# Side-chain swaps in a minibinder for an Arm DNA-binding domain protein

The target was an Arm DNA-binding domain-containing protein from Gammaproteobacteria, and the binder was a 64-residue miniprotein with four helices.

Target sequence: MQTKFRFTNAAIKALPAQQREAGATELEFSDTEVIGLKLLSGKSQGSKRFLLRYTLQGKKRSIALGRFGDIDVSQARTIAHKYKAMLAEGIDPVAERDSYKTEPTLSEFFWQTFLPHLKTIGKRSINSDIQRFKHNIEPRFGAMRYRQLKAMDVLQLQSEMVHPNNPQQTAYAPSTANRVLAQLKTMGSYAVRWGILDTNEAAKIKLLKKDNARTSF

Starting binder: SAEAALFAFADRLPSRDAYPFIRFWRWLREDGPGAGRDDDESRRELRNMSPEEAFKIFRALMRA

Here is the predicted structure of the unmutated complex.
């Protein structure tokens, strides 16, 4: 029986059940079109699955792509190509897939998700959001896991912006601090919507009041 | 646009799937170096893929 052939949905579907051998765990078939793409066939019905075998740093590794029936040959090849491109960059596909399950840092959320979303809704002043994040948010909170950001941290940022502890720093105007807080509130709302946060901690902090009569010196 | 459709679809997902799927979908559509002419059909398929179809692939991958 030929174990290396050009995969087609029909050929994989037609792989005969009589090819099962007593004691064998799975039969492995190789695609001739995408090097490293395998089909593993075990017991009959629902036992056909796609796998990508690869070598990284001299070690043989594999990553599951899904069952035949849940995905087809074209979809399996598409994912295999994406993973092979990562391997050409020296990136392990398993590590990348597992990273989707990791809680994001604030920087990861902003650059990889929030900013792309702002672009889709056509927000006009996206550059202002970028500069605010880079200068006022990211240095303090960017490396934190987003779930670890608490209302007290946000309050401390607000206070330090308008009443800096370092006398060499120029205090920000209340309106500038309010724009930073508003951005954190908006980010938090989307993070709750998308399941990153249980609670929008920034929403607990009030904007600074504007008192023209009292602050007109 | 395809990204607008992504975020609209993600808003209808269970919360636990939304963020991971947004990252997966954006990765899936991202062109990488070395993705040359040998995968032109795959790249066309990705450009035309709906968020619903991509979510089926996502679920298959996360189940495996």
């Amino acid at each position: 029986m030929q174990t290396k052939f050009r995969f087609t949905n029909a050929a994989i579907k037609a792989l005969p059940a009589q090819q099962r051998e007593a004691g064998a765990t799975e039969l492995e078939f190789s695609d001739t079109e995408v090097i490293g793409l395998k089909l593993l066939s075990g017991k009959s019905q629902g036992s056909k699955r796609f796998l990508l075998r690869y070598t990284l740093q001299g070690k043989k590794r594999s990553i599951a792509l899904g069952r035949f029936g849940d995905i087809d040959v074209s979809q399996a090849r598409t994912i295999a190509h994406k993973y092979k491109a990562m391997l050409a960059e020296g990136i392990d596909p398993v590590a990348e897939r597992d990273s989707y399950k990791t809680e994001p840092t604030l920087s990861e959320f902003f650059w990889q998700t929030f900013l792309p979303h702002l672009k889709t809704i056509g927000k006009r002043s996206i550059n202002s959001d970028i500069q605010r994040f880079k200068h006022n948010i990211e240095p303090r909170f960017g490396a934190m896991r987003y779930r670890q950001l608490k209302a007290m941290d946000v309050l401390q940022l607000q206070s330090e912006m308008v009443h800096p502890n370092n006398p060499q720093q120029t205090a920000y105007a209340p309106s500038t601090a309010n724009r930073v807080l508003a951005q954190l509130k908006t980010m938090g709302s989307y993070a709750v919507r998308w399941g990153i946060l249980d609670t929008n901690e920034a929403a607990k902090i009030k904007l600074l009041k504007k008192d023209n009569a009292r602050t007109s010196f | 646009s395809a990204e607008a459709a992504l975020f609209a679809f993600a808003d209808r997902l269970p919360s636990r799937d939304a963020y991971p799927f947004i990252r997966f979908w954006r990765w899936l559509r991202e062109d990488g170096p070395g993705a040359g002419r040998d995968d032109d059909e795959s790249r066309r398929e990705l450009r035309n893929m709906s968020p619903e179809e991509a979510f089926k692939i996502f679920r298959a991958l996360m189940r495996a």

The target's site was largely helical. One stretch ran from Ser74 to Tyr100, bordered by strand residues Ala64 to Arg67. Another, from Gln112 to Thr120, lay beside Arg193 and Trp194. All structures and outcomes described here were computed, and none was confirmed by experiment.

## Trial 1: S42V

The binder bearing S42V was predicted to engage the target about as tightly as the starting design. Ser42, in helix 3, had rested against target Thr78. The branched valine only grazed Thr78 and His81, and binder Glu45 lost its hydrogen bond to target Ser74. Serine stayed.

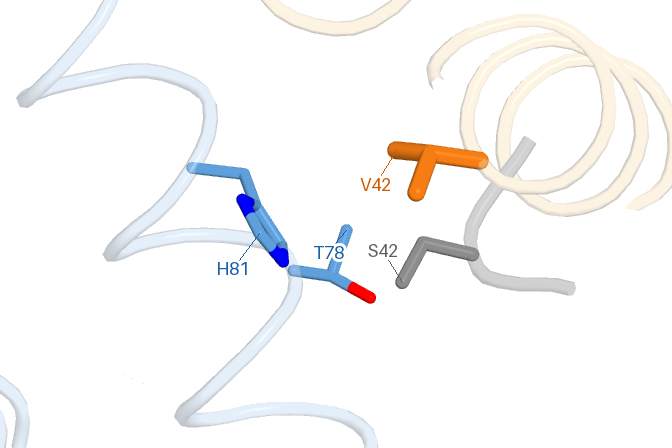
S42V beside target Thr78 and His81, with the old side chain gray, the new one orange and target residues blue. Throughout, dashed lines are the polar contacts of just the one model drawn; a bond that most other predictions lack is treated as absent in the text.

## Trial 2: F7M, A18G, L28S and R29H

For predicted binding, F7M, A18G, L28S and R29H together were severely detrimental. Phe7, in helix 1, had lain against target Pro116, His117, Thr120 and Trp194, and Ala18 had also met Trp194. Leu28 and Arg29 had only skirted target Lys82. The variant could not be placed reliably, so weakened packing around Trp194 was only a possible cause. The set was discarded.

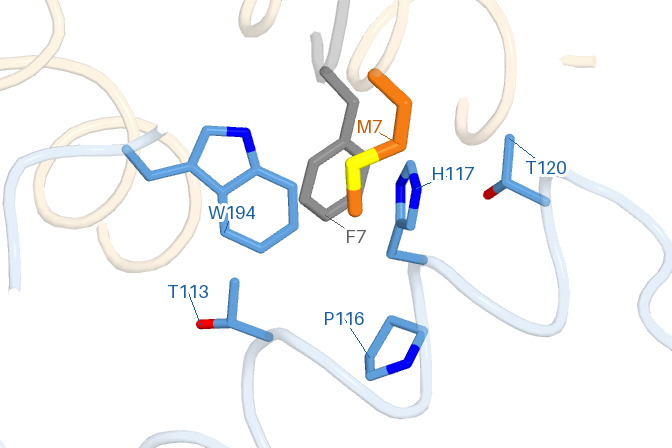
F7M with target Thr113, Pro116, His117, Thr120 and Trp194.

## Trial 3: E30S

With E30S, the modelled binder ended up binding about as well as before. The backbone of this loop residue already hydrogen-bonded to target Lys82, and the serine hydroxyl added a bond to the same lysine. That brought no clear advantage, and the swap was not kept.

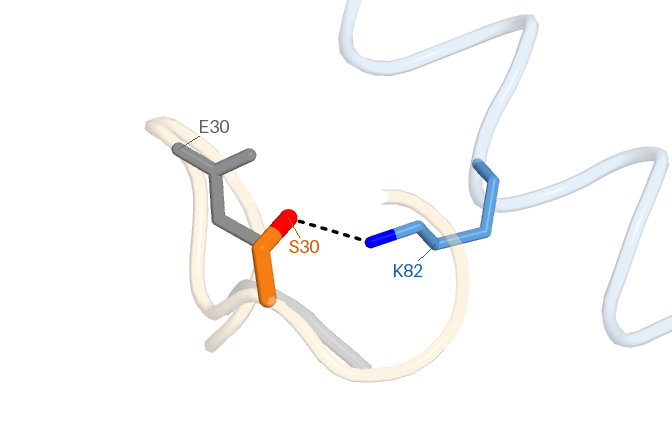
E30S with target Lys82.

## Trial 4: F7Y, R23Y, R26A and L28M

The binder bearing F7Y, R23Y, R26A and L28M was predicted to engage the target less tightly than the running best. In helix 2, Arg23 had hydrogen-bonded to target Ser99 and Gln112, and Arg26 to the Gln112 backbone. The variant adopted a different pose, with Tyr23 near target Leu155 and His163, Tyr7 just reaching Phe217, and Ala26 and Met28 lacking stable partners. No single swap could be blamed, and all were dropped.

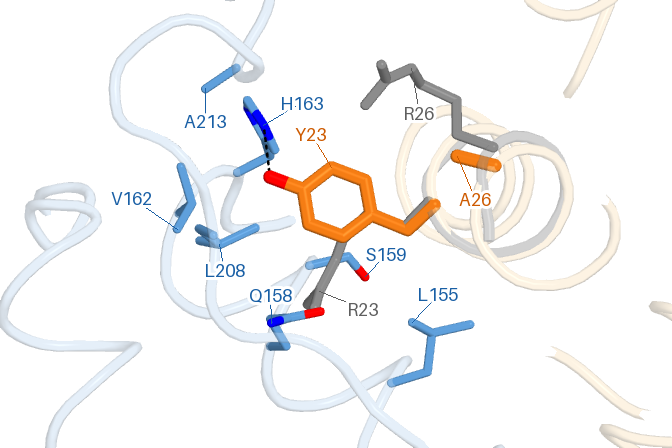
R23Y and R26A, with the old binder laid onto the new pose, near target Leu155, Gln158, His163 and Leu208.

## Trial 5: D11F, W27F, E45R and M62L

In the prediction, D11F, W27F, E45R and M62L were jointly detrimental to binding. Phe11 lay against target Arg193 and Trp194 but could not reproduce the salt bridge and hydrogen bond that Asp11 had made with them. Binder Tyr19 also lost its backbone bond to Trp194. Phe27 kept the tryptophan's partners, Arg45 still bonded to target Ser74, and position 62 traded target Arg97 and Tyr100 for Lys101. The lost polar pairings may have mattered, and the set was rejected.

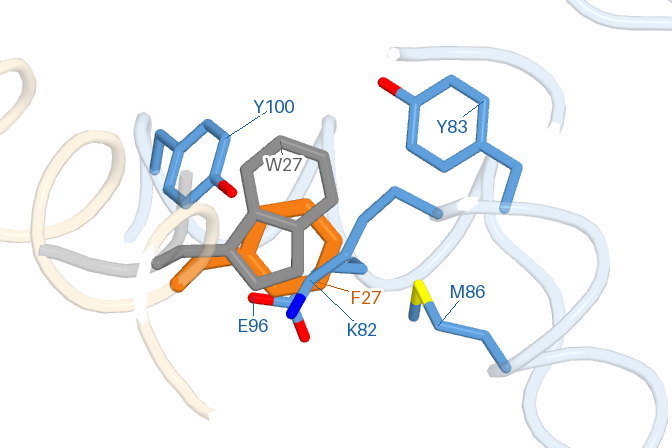
W27F with target Lys82, Tyr83, Met86, Glu96 and Tyr100.

## Trial 6: D39Q

D39Q left the binder's predicted binding about where it had been. Asp39, in helix 3, had leaned on target His81, whereas glutamine found no lasting partner. That contact seemed dispensable, but aspartate stayed.

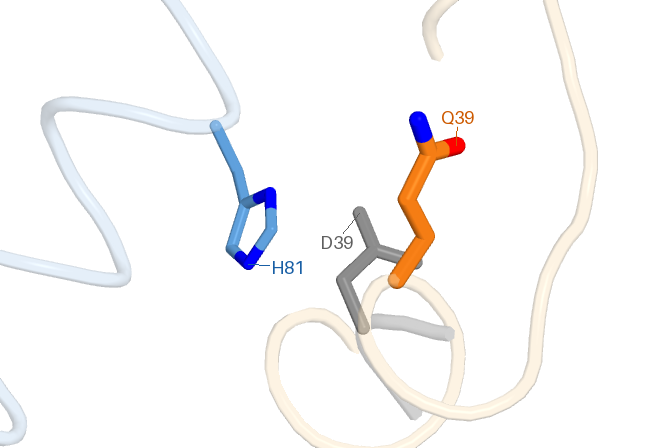
D39Q with target His81.

## Trial 7: E3L

The binder bearing E3L was predicted to engage the target more tightly than the running best. Glu3, in helix 1, had only brushed target Pro116 and Thr120. Leucine settled against both, and neighboring Ala4 gained contact with Thr120. A proline ring and a threonine methyl plausibly suited a hydrocarbon better than a carboxylate. This design became the running best.

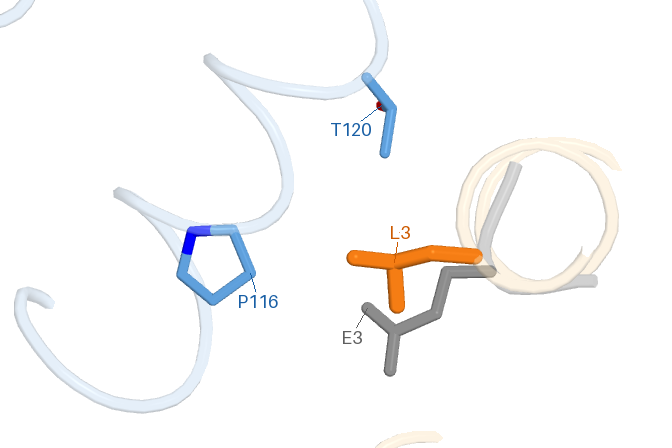
E3L with target Pro116 and Thr120.

## Trial 8: R26Q, E30S, L46I and K56R

Taken together, R26Q, E30S, L46I and K56R were beneficial to computed binding. Position 26 exchanged contact with target Pro116 for a hydrogen bond to the Gln112 backbone, and Ser30 again added a bond to target Lys82. Ile46, in helix 3, kept target Thr78 and also reached Lys82, while position 56 remained off the interface. E30S alone had been neutral, so the gain presumably required at least one companion. All four were carried forward.

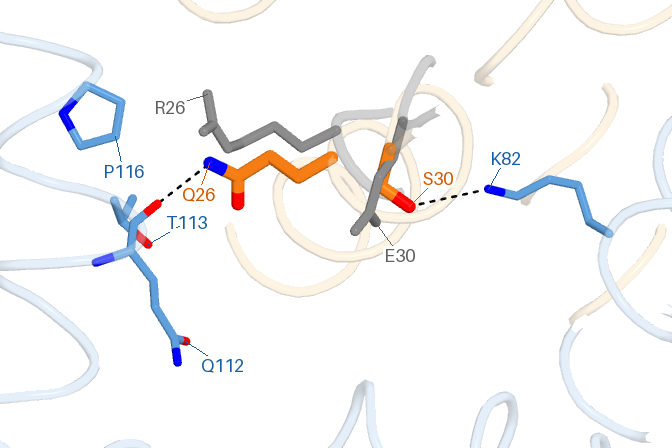
R26Q and E30S with target Lys82, Gln112, Thr113 and Pro116.

## Trial 9: L3E, S15P, Q26R and P33A

With L3E, S15P, Q26R and P33A, the binder was expected to bind about as well as before. Glu3 loosened the contact with target Pro116 and Thr120, and Pro15 lacked the serine's hydrogen bond to the Arg193 backbone. However, Arg26 regained target Pro116, and Ala33, with a backbone NH that proline lacks, bonded to target Glu89. Gains and losses may have cancelled, and the running best stood.

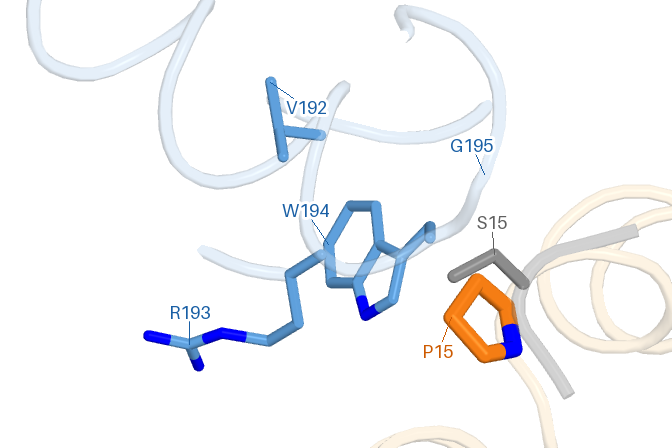
S15P with target Val192, Arg193, Trp194 and Gly195.

## Trial 10: S30M, A35G, I46L and I57F

The binder bearing S30M, A35G, I46L and I57F was predicted to hold the target less tightly than the running best. Met30 kept only its backbone bond to target Lys82, and Leu46 no longer reached that lysine. Phe57, in helix 4, met target Ile71, Gln75 and Ile79 as isoleucine had, and position 35 stayed out of contact. A looser hold on Lys82 was one possible explanation. The set was dropped.

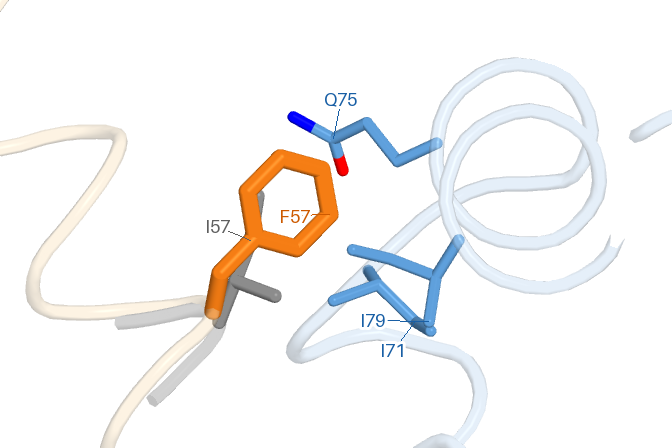
I57F with target Ile71, Gln75 and Ile79.

## Trial 11: L3E

For modelled binding, L3E alone was roughly neutral. Glutamate gave up the leucine's fit against target Pro116 and Thr120, only grazing the latter. The contacts did not explain why this cost so little after the gain in trial 7, so the value of leucine may have depended on the rest of the binder. Leu3 stayed.

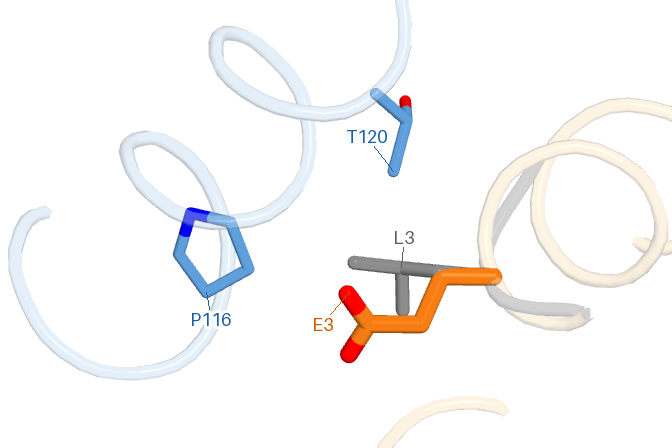
L3E with target Pro116 and Thr120.

## Trial 12: R23V, W27L, D39E and A64G

With R23V, W27L, D39E and A64G, the binder ended up binding worse in the prediction. Val23 still met target Tyr100 but could not bond to the Ser99 backbone. Leu27 retained its backbone bond to target Lys82 but lost the tryptophan's packing against Lys82 and Tyr83, perhaps because it lacked a broad ring. Glu39 and Gly64 made only glancing contacts. None was kept.

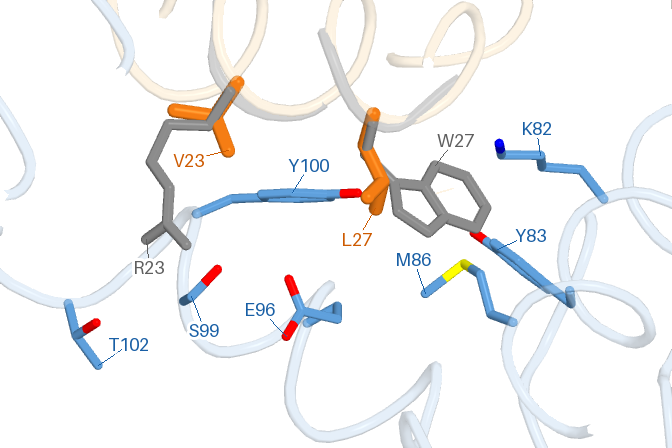
W27L and R23V with target Lys82, Tyr83, Met86, Glu96, Ser99 and Tyr100.

## Trial 13: S15G, G32S, E45R and R56A

The binder bearing S15G, G32S, E45R and R56A was predicted to engage the target more tightly than the running best. Arg45 lay along target Ser74 and kept the hydrogen bond to it, though not the one to Thr78. Gly15 gave up the bond to the target's Arg193 backbone, Ser32 skimmed Lys82 and Ala85, and Ala56 stayed clear. Binder Leu61 shifted from target Ile79 to Tyr83. These mixed changes offered no clear explanation, but the whole set was carried forward.

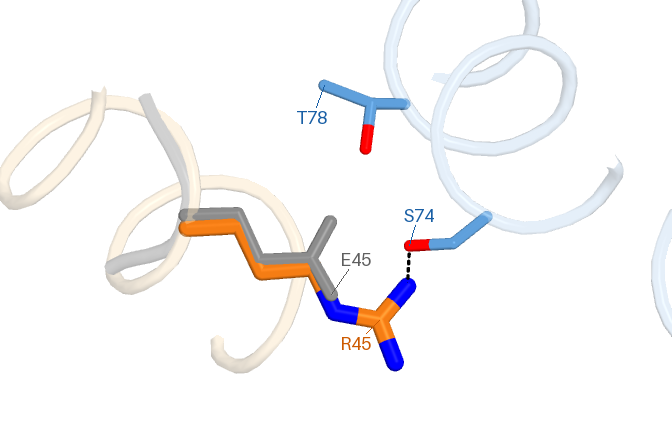
E45R with target Ser74 and Thr78.

## Trial 14: L3M, I22L, R45Y and I57R

As a group, L3M, I22L, R45Y and I57R were detrimental to predicted binding. Met3 lost target Pro116, while Leu22 kept Thr113 and Trp194. Tyr45 left target Ser74 for Gln75, Thr78 and Ile79. Arg57 bonded to the target's Leu65 backbone but brought a charge beside nonpolar Ile79, which may have been costly. The set was rejected.

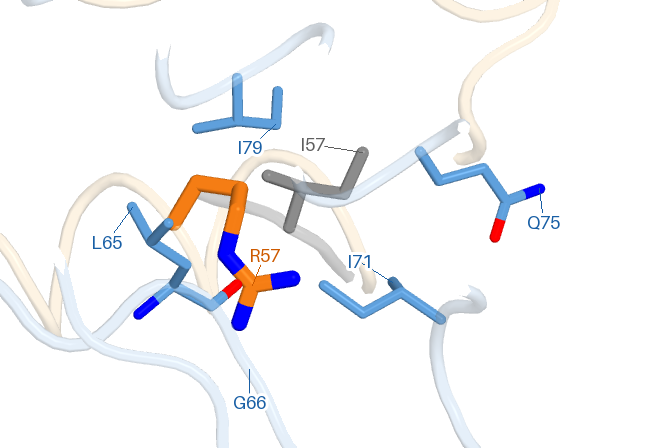
I57R with target Leu65, Gly66, Ile71, Gln75 and Ile79.

## Trial 15: F7A

With F7A, the modelled binder ended up binding worse. The phenyl ring had spanned target Pro116, His117, Thr120 and Trp194, whereas the methyl group scarcely reached His117, Thr120 and Ile121. Binder Leu3 and Ala4 also lost contacts, suggesting that the ring helped seat helix 1. Phe7 stayed.

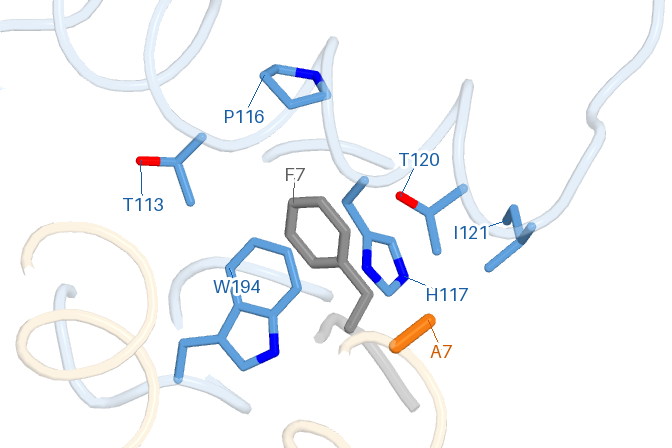
F7A with target Thr113, Pro116, His117, Thr120, Ile121 and Trp194.

## Trial 16: F7L

The binder bearing F7L was predicted to engage the target less tightly than the running best. Of the ring's partners, leucine retained only target His117, and binder Asp11 lost its hydrogen bond to Trp194. Hydrophobicity alone was apparently insufficient without the ring's size and flat shape. Phe7 again stayed.

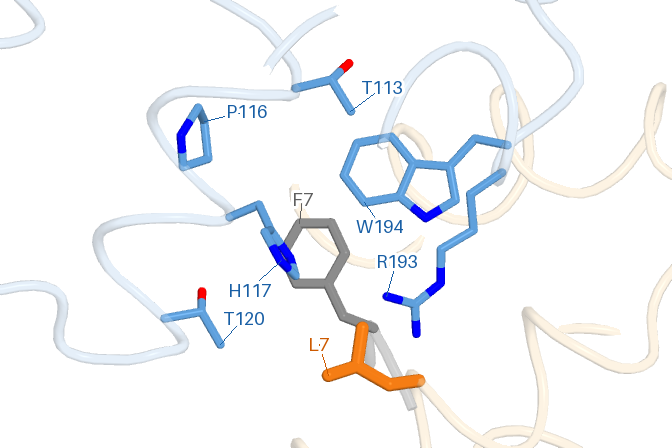
F7L with target Thr113, Pro116, His117, Thr120, Arg193 and Trp194.

## Trial 17: L3M, F7W, R23H and L61V

For computed binding, L3M, F7W, R23H and L61V together were detrimental. Trp7 kept the phenylalanine's partners, reached target Thr113 and hydrogen-bonded to Thr120, while His23 still met Tyr100. However, Met3 made only faint contact, and the shorter Val61 exchanged target Leu65 and Tyr83 for Ile79. The set was discarded, although tryptophan itself could not be judged apart from its companions.

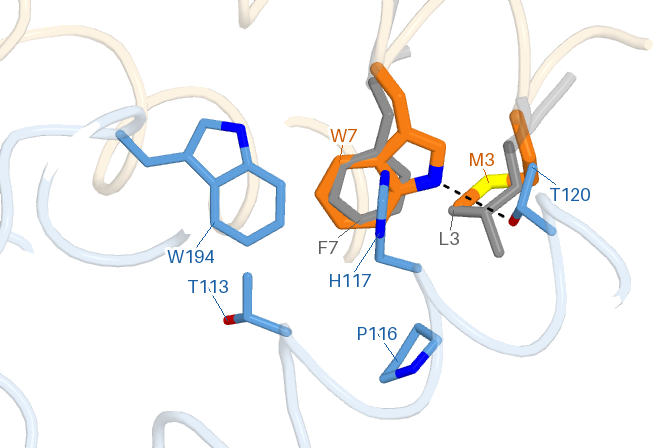
F7W and L3M with target Thr113, Pro116, His117, Thr120 and Trp194.

## The final design

The overall best came from trial 13. It had a confidently modelled interface and was predicted to bind far better than the start, from which it differed by E3L, S15G, R26Q, E30S, G32S, E45R, L46I and K56A.

Final binder: SALAALFAFADRLPGRDAYPFIRFWQWLRSDSPGAGRDDDESRRRIRNMSPEEAFAIFRALMRA

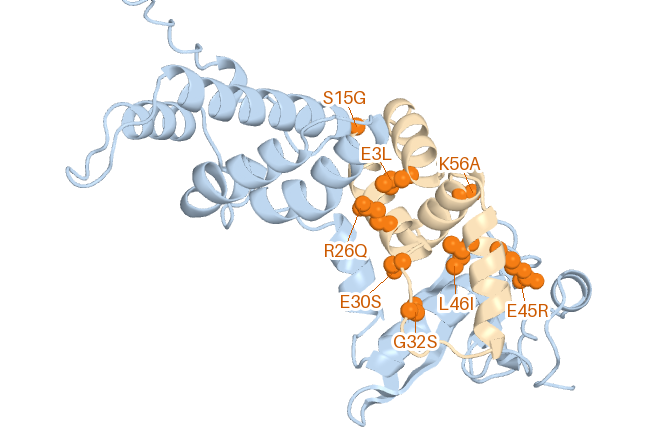
The final complex, with the target pale blue, the binder pale orange and side chains that differ from the start as orange spheres.

## What the target wanted from a binder

The predictions most clearly favored phenylalanine at binder position 7, against target Pro116, His117, Thr120 and Trp194. Leucine at position 3 extended that patch, although its benefit varied with context. Nearby, Asp11 paired with target Arg193 and Trp194, and Ala18, Tyr19 and Ile22 gathered around Trp194.

Elsewhere the evidence came mostly from grouped swaps. The favored design had a large aromatic at position 27 against target Lys82, Tyr83 and Met86, with Ser30 and Ile46 also holding Lys82. Hydrogen-bond donors at 26 and 45 met target Gln112 and Ser74. In helix 4, nonpolar Ile57, Leu61 and Met62 covered target Ile79, Leu65, Tyr83 and Tyr100. Positions 39 and 42 tolerated the single swaps tried.

The predictions argued against smaller, nonaromatic side chains at position 7 and, less certainly, against removing the carboxylate at 11, losing the ring at 27 or placing a charge at 57. An added hydrogen bond did not by itself ensure better predicted binding.